# Reworking a minibinder against a Chloroflexota sortase

The target was a sortase from a Chloroflexota bacterium, possibly a single domain of it.

Target sequence: MATRVRVPALGIDLPVMRQPGSYPACNVAMYLRDLKQPGQGGPTYLYAHARTGMFLPLLTRSQVNNGAGMIGMTVEVYTGDNRKFVYRINEVRRHALDLRAIFARGSESLWLQTSEGPKGTVPKLQVGASLVSSGTASHAVAHPVPRPVACG

Starting binder sequence: GYNYPVHLVIVEVKDVKKLKKELEKEKKKIKSGLLVINLDVAKYADDFKKLDEIDETVKKVVKEKYGKEVEPVFPDDSEDGGGASQLMAIAKIN

All structures and binding effects described here were computed, not measured.

1. The first variant carried D77A+E79I, which basically pushed predicted binding downward. In a binder loop, Asp77 had only grazed the target, while Ala77 rested on target His49. Ile79 traded Glu79's contact with target Ala50 for Leu59 and Gly117. These new contacts did not explain the decline, and the starting design remained the template for the next variant.

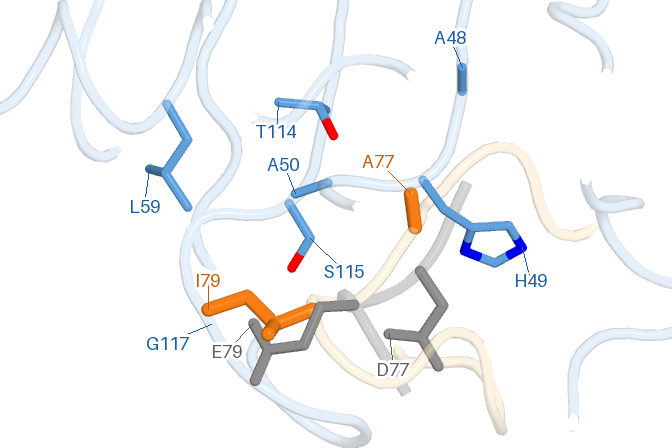
D77A+E79I near target His49, Ala50, Leu59 and Gly117, with old side chains in gray, new ones in orange and target residues in blue. Each close-up shows one of several predicted models, with close polar atoms joined by dashes; the description keeps to bonds found in a majority of the models.

2. It seemed that L8E+I10V left predicted affinity for the target higher. Both positions, on the binder's first strand, stayed against target Phe103, and the backbone of Val10 gained a hydrogen bond to target Arg100. Binder Asp77 also formed a backbone bond with target Ser115. The added bonds may have helped, though neither substitution was tested alone. This variant became the template.

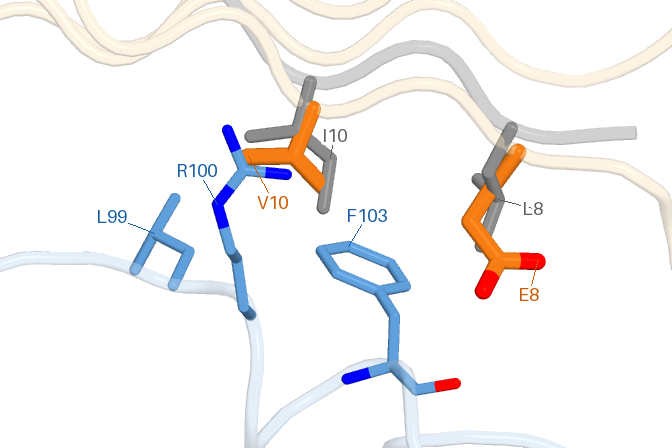
L8E+I10V beside target Leu99, Arg100 and Phe103.

3. When the binder underwent F48I+E79T, its complex with the target was predicted to form far less readily. Ile48, on the second helix, still touched target Tyr23, and Thr79 kept the loop's backbone bond with target Gly117 while adding one from its side chain. The contacts showed no obvious loss, although isoleucine may have been a poorer partner for tyrosine than a flat aromatic ring.

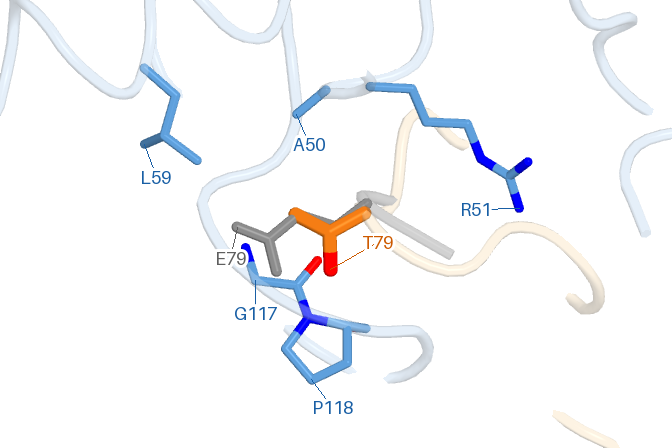
E79T with target Ala50, Arg51, Gly117 and Pro118.

4. Basically, E79D+A84G pushed predicted binding sharply downward. In the template's loop, Glu79 had bonded backbone to backbone with target Gly117, while Ala84 had no lasting partner. The variant could not be placed reliably on the target, so its contacts were unknown. A shorter acid and a flexible glycine might have unsettled the loop.

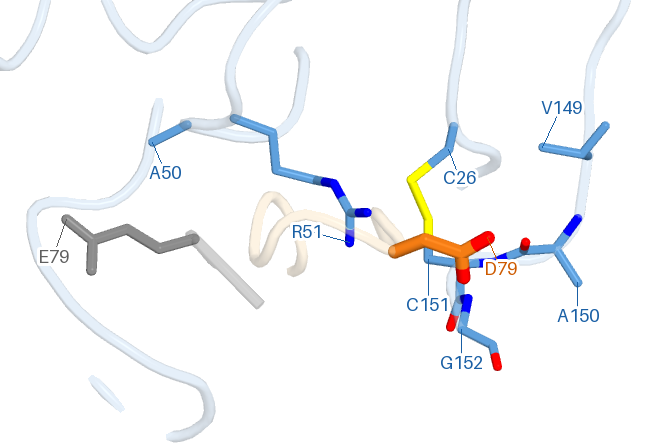
E79D laid onto the earlier design's pose, near target Ala50, Arg51 and Cys151.

5. N3Y+G81M appeared to leave computed affinity much lower. Both binder loop positions had been marginal, with Asn3 brushing target Lys36 and Gly81 skimming target His49, Arg51 and Cys151. Again, no trustworthy binding arrangement emerged. Glycine allows backbone shapes that methionine resists, which offered one possible reason, but the tyrosine could also have been responsible.

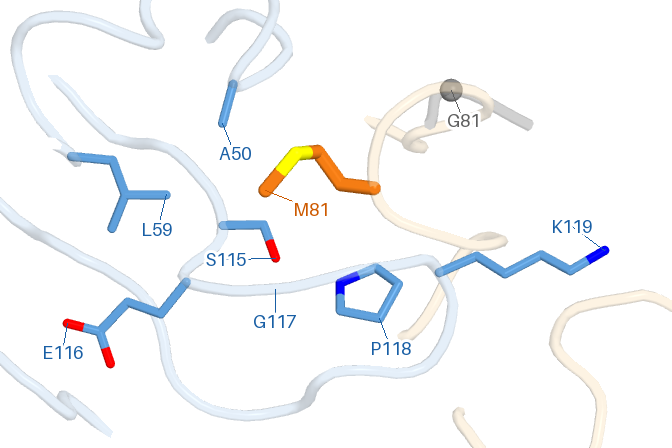
G81M laid onto the earlier design's pose, near target Ala50, Gly117 and Pro118.

6. With Y2F+E79D+G81S, the complex was expected to form far less readily. Near the binder's N terminus, Phe2 held target Lys36 as tyrosine had. Asp79 lost the backbone bond with target Gly117, Ser81 settled against target Lys119, and binder Val10 let go of target Arg100 and Phe103. E79D had now featured in two steep declines, making it a suspect, though never an isolated one.

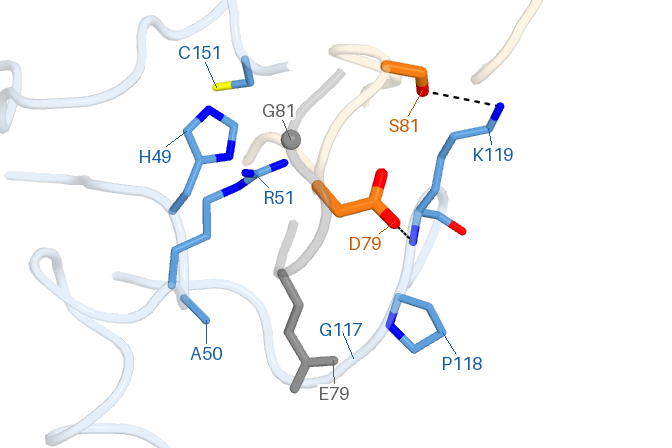
E79D+G81S among target His49, Arg51, Gly117 and Lys119.

7. In short, D40Y+E71N+M88I pushed predicted binding upward. On the binder's second strand, Tyr40 kept aspartate's contact with target Val122 and also reached target Leu97, touching it and hydrogen bonding to its backbone. A ring tipped with a hydroxyl plausibly suited that mix of greasy side chains and available backbone. The gain came even though loop residue Asn71 gave up salt bridges to target Arg18 and Arg33, and Ile88, on the fourth strand, kept target Leu32 and Leu99 but lost Tyr45. All three substitutions entered the template.

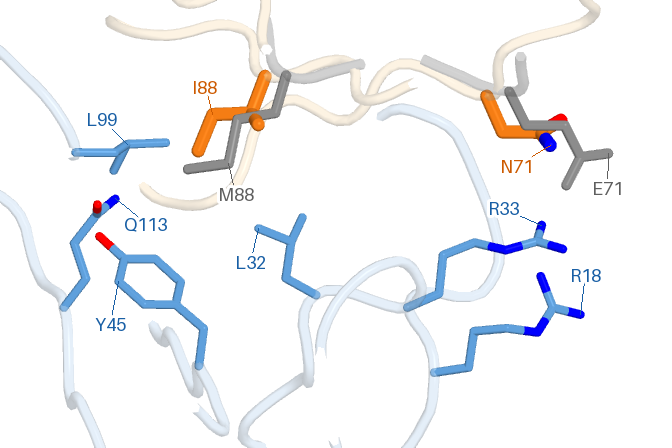
E71N+M88I with target Arg18, Leu32, Arg33, Tyr45 and Leu99.

8. It seemed that G1Q+Y2F left predicted affinity about where it was. At the binder's tip, Gln1 lost glycine's backbone bond with target Gly41, while Phe2 lay against target Lys36, Pro43 and Phe103 just as Tyr2 had. That bond and the tyrosine hydroxyl apparently mattered little here. The template was kept as it stood.

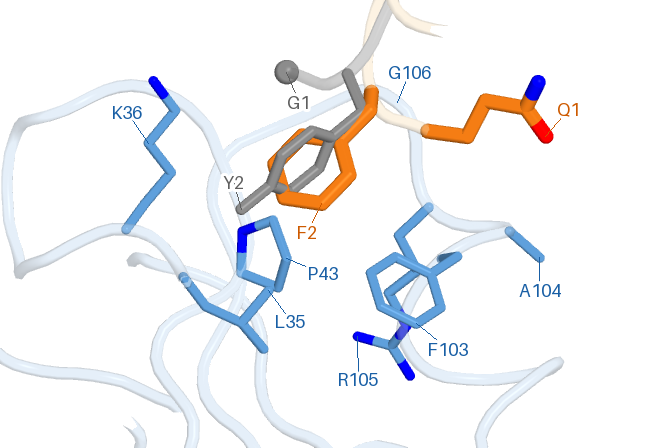
G1Q+Y2F near target Lys36, Pro43, Phe103 and Gly106.

9. Once the binder took on E8L+Y40D, the complex was predicted to form much less readily. Both substitutions restored starting residues. In the template, Glu8 had come to lie against target Asp98 and Leu99, bonding to the latter's backbone, whereas Leu8 touched target Phe103. Asp40 lost target Leu97 and scarcely reached Val122. This suggested that at least one of the side-chain bonds to that stretch of target backbone, or the packing around it, was valuable.

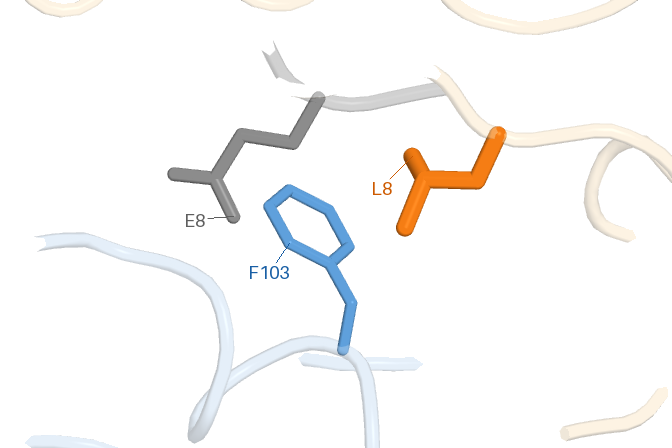
E8L beside target Phe103, with the old binder laid onto the new pose.

10. Put simply, V10F+N38F drove modelled binding far downward. Val10 and Asn38, on the binder's first and second strands, had only skirted the target. Both new rings pressed on target Asp98, and Phe38 also met Leu97 and Leu99, but binder Glu8 lost its packing in the same area. The bulky rings may have crowded a useful neighbor and shielded a charged aspartate from water.

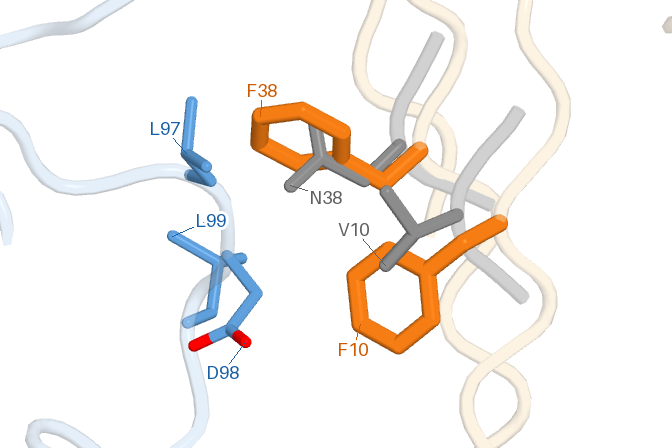
V10F+N38F facing target Leu97, Asp98 and Leu99.

11. P5K+P75V appeared to leave predicted affinity higher. Binder loop position 5 had no consistent target contact before or after, and Val75, on the third strand, sat on target Tyr47 as proline had. Elsewhere, binder Glu12 and Ala42 gained contact with target Val122, and Tyr40 bonded to the backbone of target Asp98, while some other contacts lapsed. Valine suits strands better than proline and may have adjusted the fit, although the lysine's share was unknown. Both joined the template.

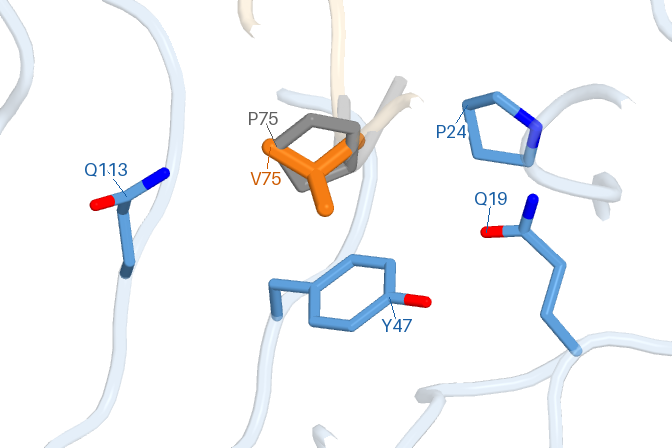
P75V with target Gln19, Pro24, Tyr47 and Gln113.

12. After N38Q+D76G, the complex was expected to form far less readily. Binder Asp76 had been a hub in its loop, making hydrogen bonds to target Gln113 and Ser115 and a salt bridge with Lys124. Gly76 retained only a backbone bond to that lysine. Gln38 kept target Leu99 and added Asp98. Removing the well-connected carboxylate seemed the likelier cause.

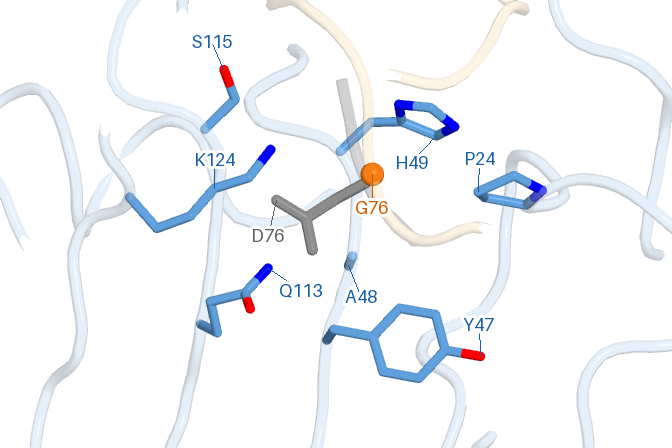
D76G near target Ala48, Gln113, Ser115 and Lys124.

13. Basically, E8M+I88W sent predicted binding steeply downward. Binder Met8 touched target Leu99 and Arg100 but lacked glutamate's bond to the Leu99 backbone. Trp88 kept isoleucine's partners and extended to target Tyr45 and Gln113, while binder Tyr40 lost its bond to target Asp98. Any relief from removing an acid near Asp98 was perhaps outweighed by the lost bonds or by tryptophan's bulk.

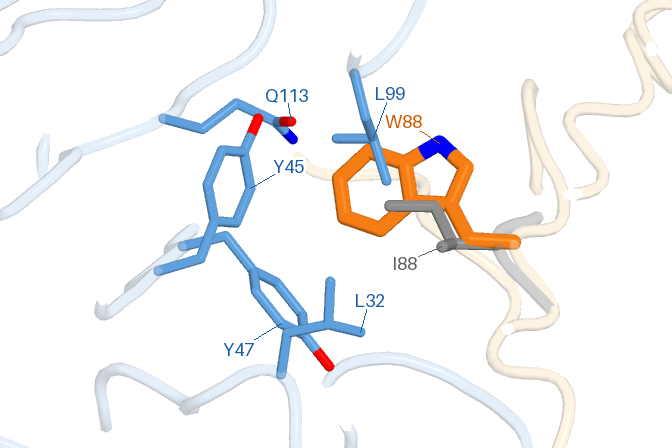
I88W among target Leu32, Tyr45, Leu99 and Gln113.

14. It seemed that F74H+Q86I left computed affinity far lower. On the binder's third strand, His74 stayed against target Tyr23, but the backbone bond to target Gln19 disappeared. On the fourth, Ile86 still touched target Lys124 but could not reproduce glutamine's hydrogen bond to target Gln113. Either missing bond could have contributed, as could the smaller, more polar ring.

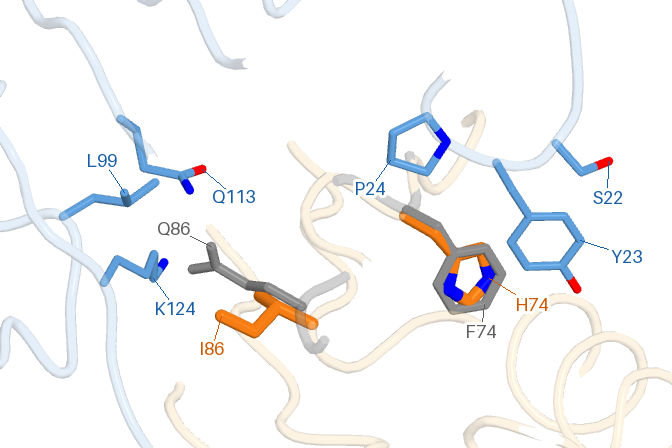
F74H+Q86I with target Tyr23, Gln113 and Lys124.

15. When the binder underwent V75M+Q86L, the complex was predicted to form much less readily. Met75 reached beyond valine's partner, target Tyr47, to Leu32 and Tyr45. Leu86, like isoleucine before it, kept target Lys124 and lost the bond to Gln113. Together, the two variants suggested that binder position 86 needed a polar side chain, though each carried a second substitution.

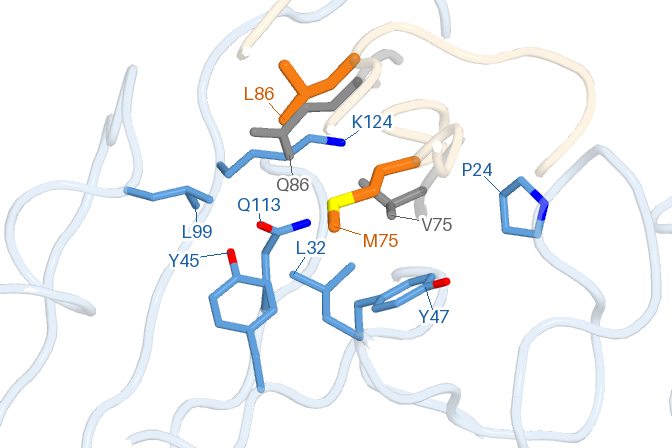
V75M+Q86L near target Leu32, Tyr45, Tyr47, Gln113 and Lys124.

16. In essence, V10T+E79L pushed predicted binding downward. Binder Thr10 remained as peripheral as valine. Glu79 had been resting on target Leu56, whereas Leu79 engaged target Ala50, Arg51, Gly117 and Pro118. Meanwhile, binder Asp76 lost its contact with target Ala48 and hydrogen bonds to Ser115, so the loop may have gained new contacts at the expense of better ones.

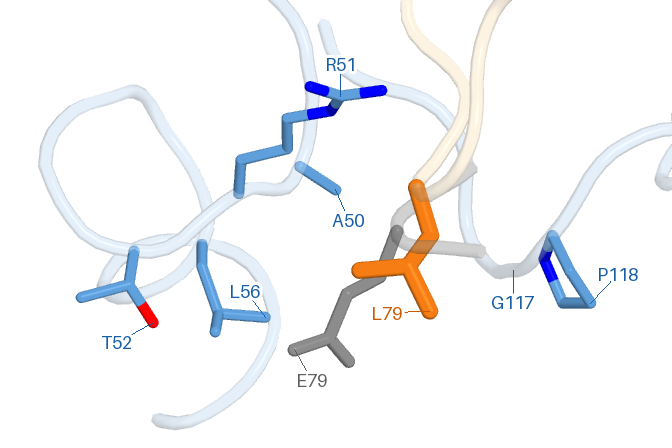
E79L with target Ala50, Arg51, Leu56, Gly117 and Pro118.

17. V75A+I90E appeared to leave modelled affinity much lower. Binder Ala75 still reached target Tyr47, though with less surface to offer. On the fourth strand, Ile90 had lain against target Asp34 and Leu35. Glu90 exchanged Leu35 for Leu32 and bonded to the Asp34 backbone, but also brought two negative charges together. Repulsion and thinner hydrophobic packing were both plausible costs.

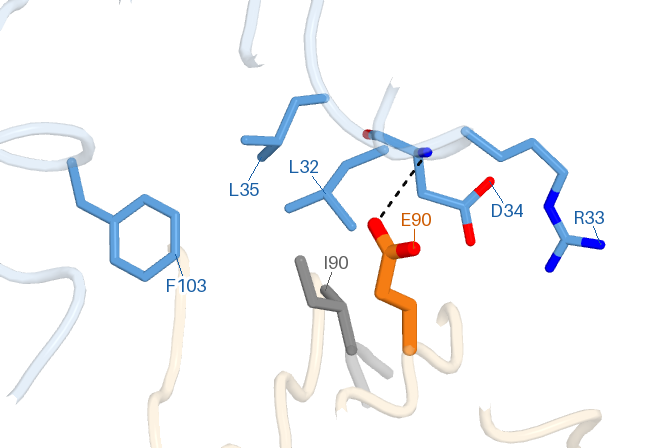
I90E beside target Leu32, Asp34 and Leu35.

18. With V75A+D77F, the complex was expected to form far less readily. Binder Ala75 again touched target Tyr47. Phe77 kept the backbone pairing with target Ala50 but lost Asp77's backbone bonds to His49 and Ser115, and binder Asp76 and Gly81 lost bonds to target Ser115 and Arg51, respectively. The ring may have distorted the loop, although V75A, shared with the previous variant, could not be cleared.

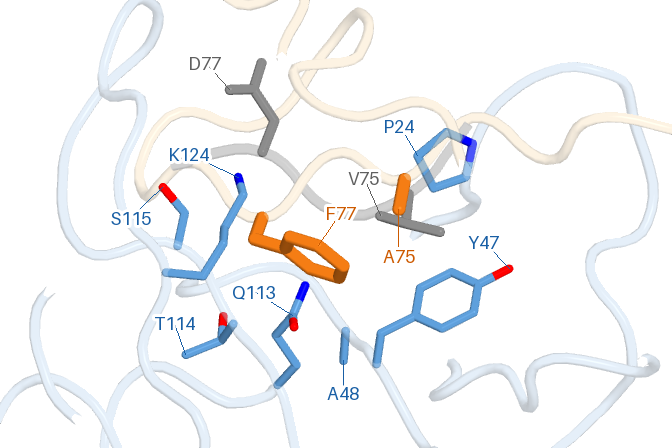
V75A+D77F near target Tyr47, Ala48, Ser115 and Lys124.

The best design overall was variant 11, which carried P5K+L8E+I10V+D40Y+E71N+P75V+M88I. Its interface was modelled with confidence, and its predicted binding was far better than that of the starting design.

Final binder sequence: GYNYKVHEVVVEVKDVKKLKKELEKEKKKIKSGLLVINLYVAKYADDFKKLDEIDETVKKVVKEKYGKEVNPVFVDDSEDGGGASQLIAIAKIN

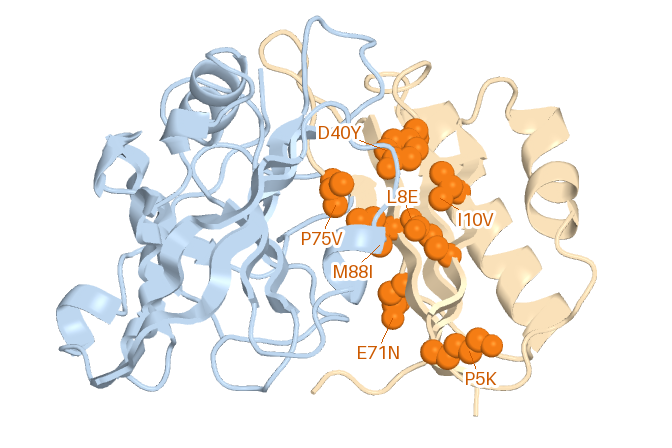
The whole final complex, with the target in pale blue, the binder in pale orange and side chains that differ from the start as orange spheres.

So what did this sortase want from a binder? Substitutions always came in groups, so preferences at single positions remained inferences. The predictions favored a polar center, with binder Asp76, Ser85 and Gln86 bonding into the patch formed by target Gln113, Ser115 and Lys124. They also favored keeping Asp77, Glu79 and Gly81 in the adjoining binder loop. Along target Leu97 to Leu99, they preferred side chains able to bond to the backbone, as binder Tyr40 and Glu8 did.

Around that center, the predictions favored aromatic rings at binder positions 48 and 74 for target Tyr23, and either tyrosine or phenylalanine at position 2 for target Lys36, Pro43 and Phe103. Medium-sized, branched hydrophobic residues completed the fit, with binder Val75 on target Tyr47, Ile88 on target Leu32 and Leu99, and Ile90 on target Leu35.

The predictions disfavored variants with bulky rings at binder positions 10, 38, 77 or 88, nonpolar residues at 8 or 86, glycine at 76, alanine or methionine at 75, or an acid at 90 beside target Asp34. Above all, they favored preserving the hydrogen bonds around binder Asp76 and Tyr40 over simply adding contact surface.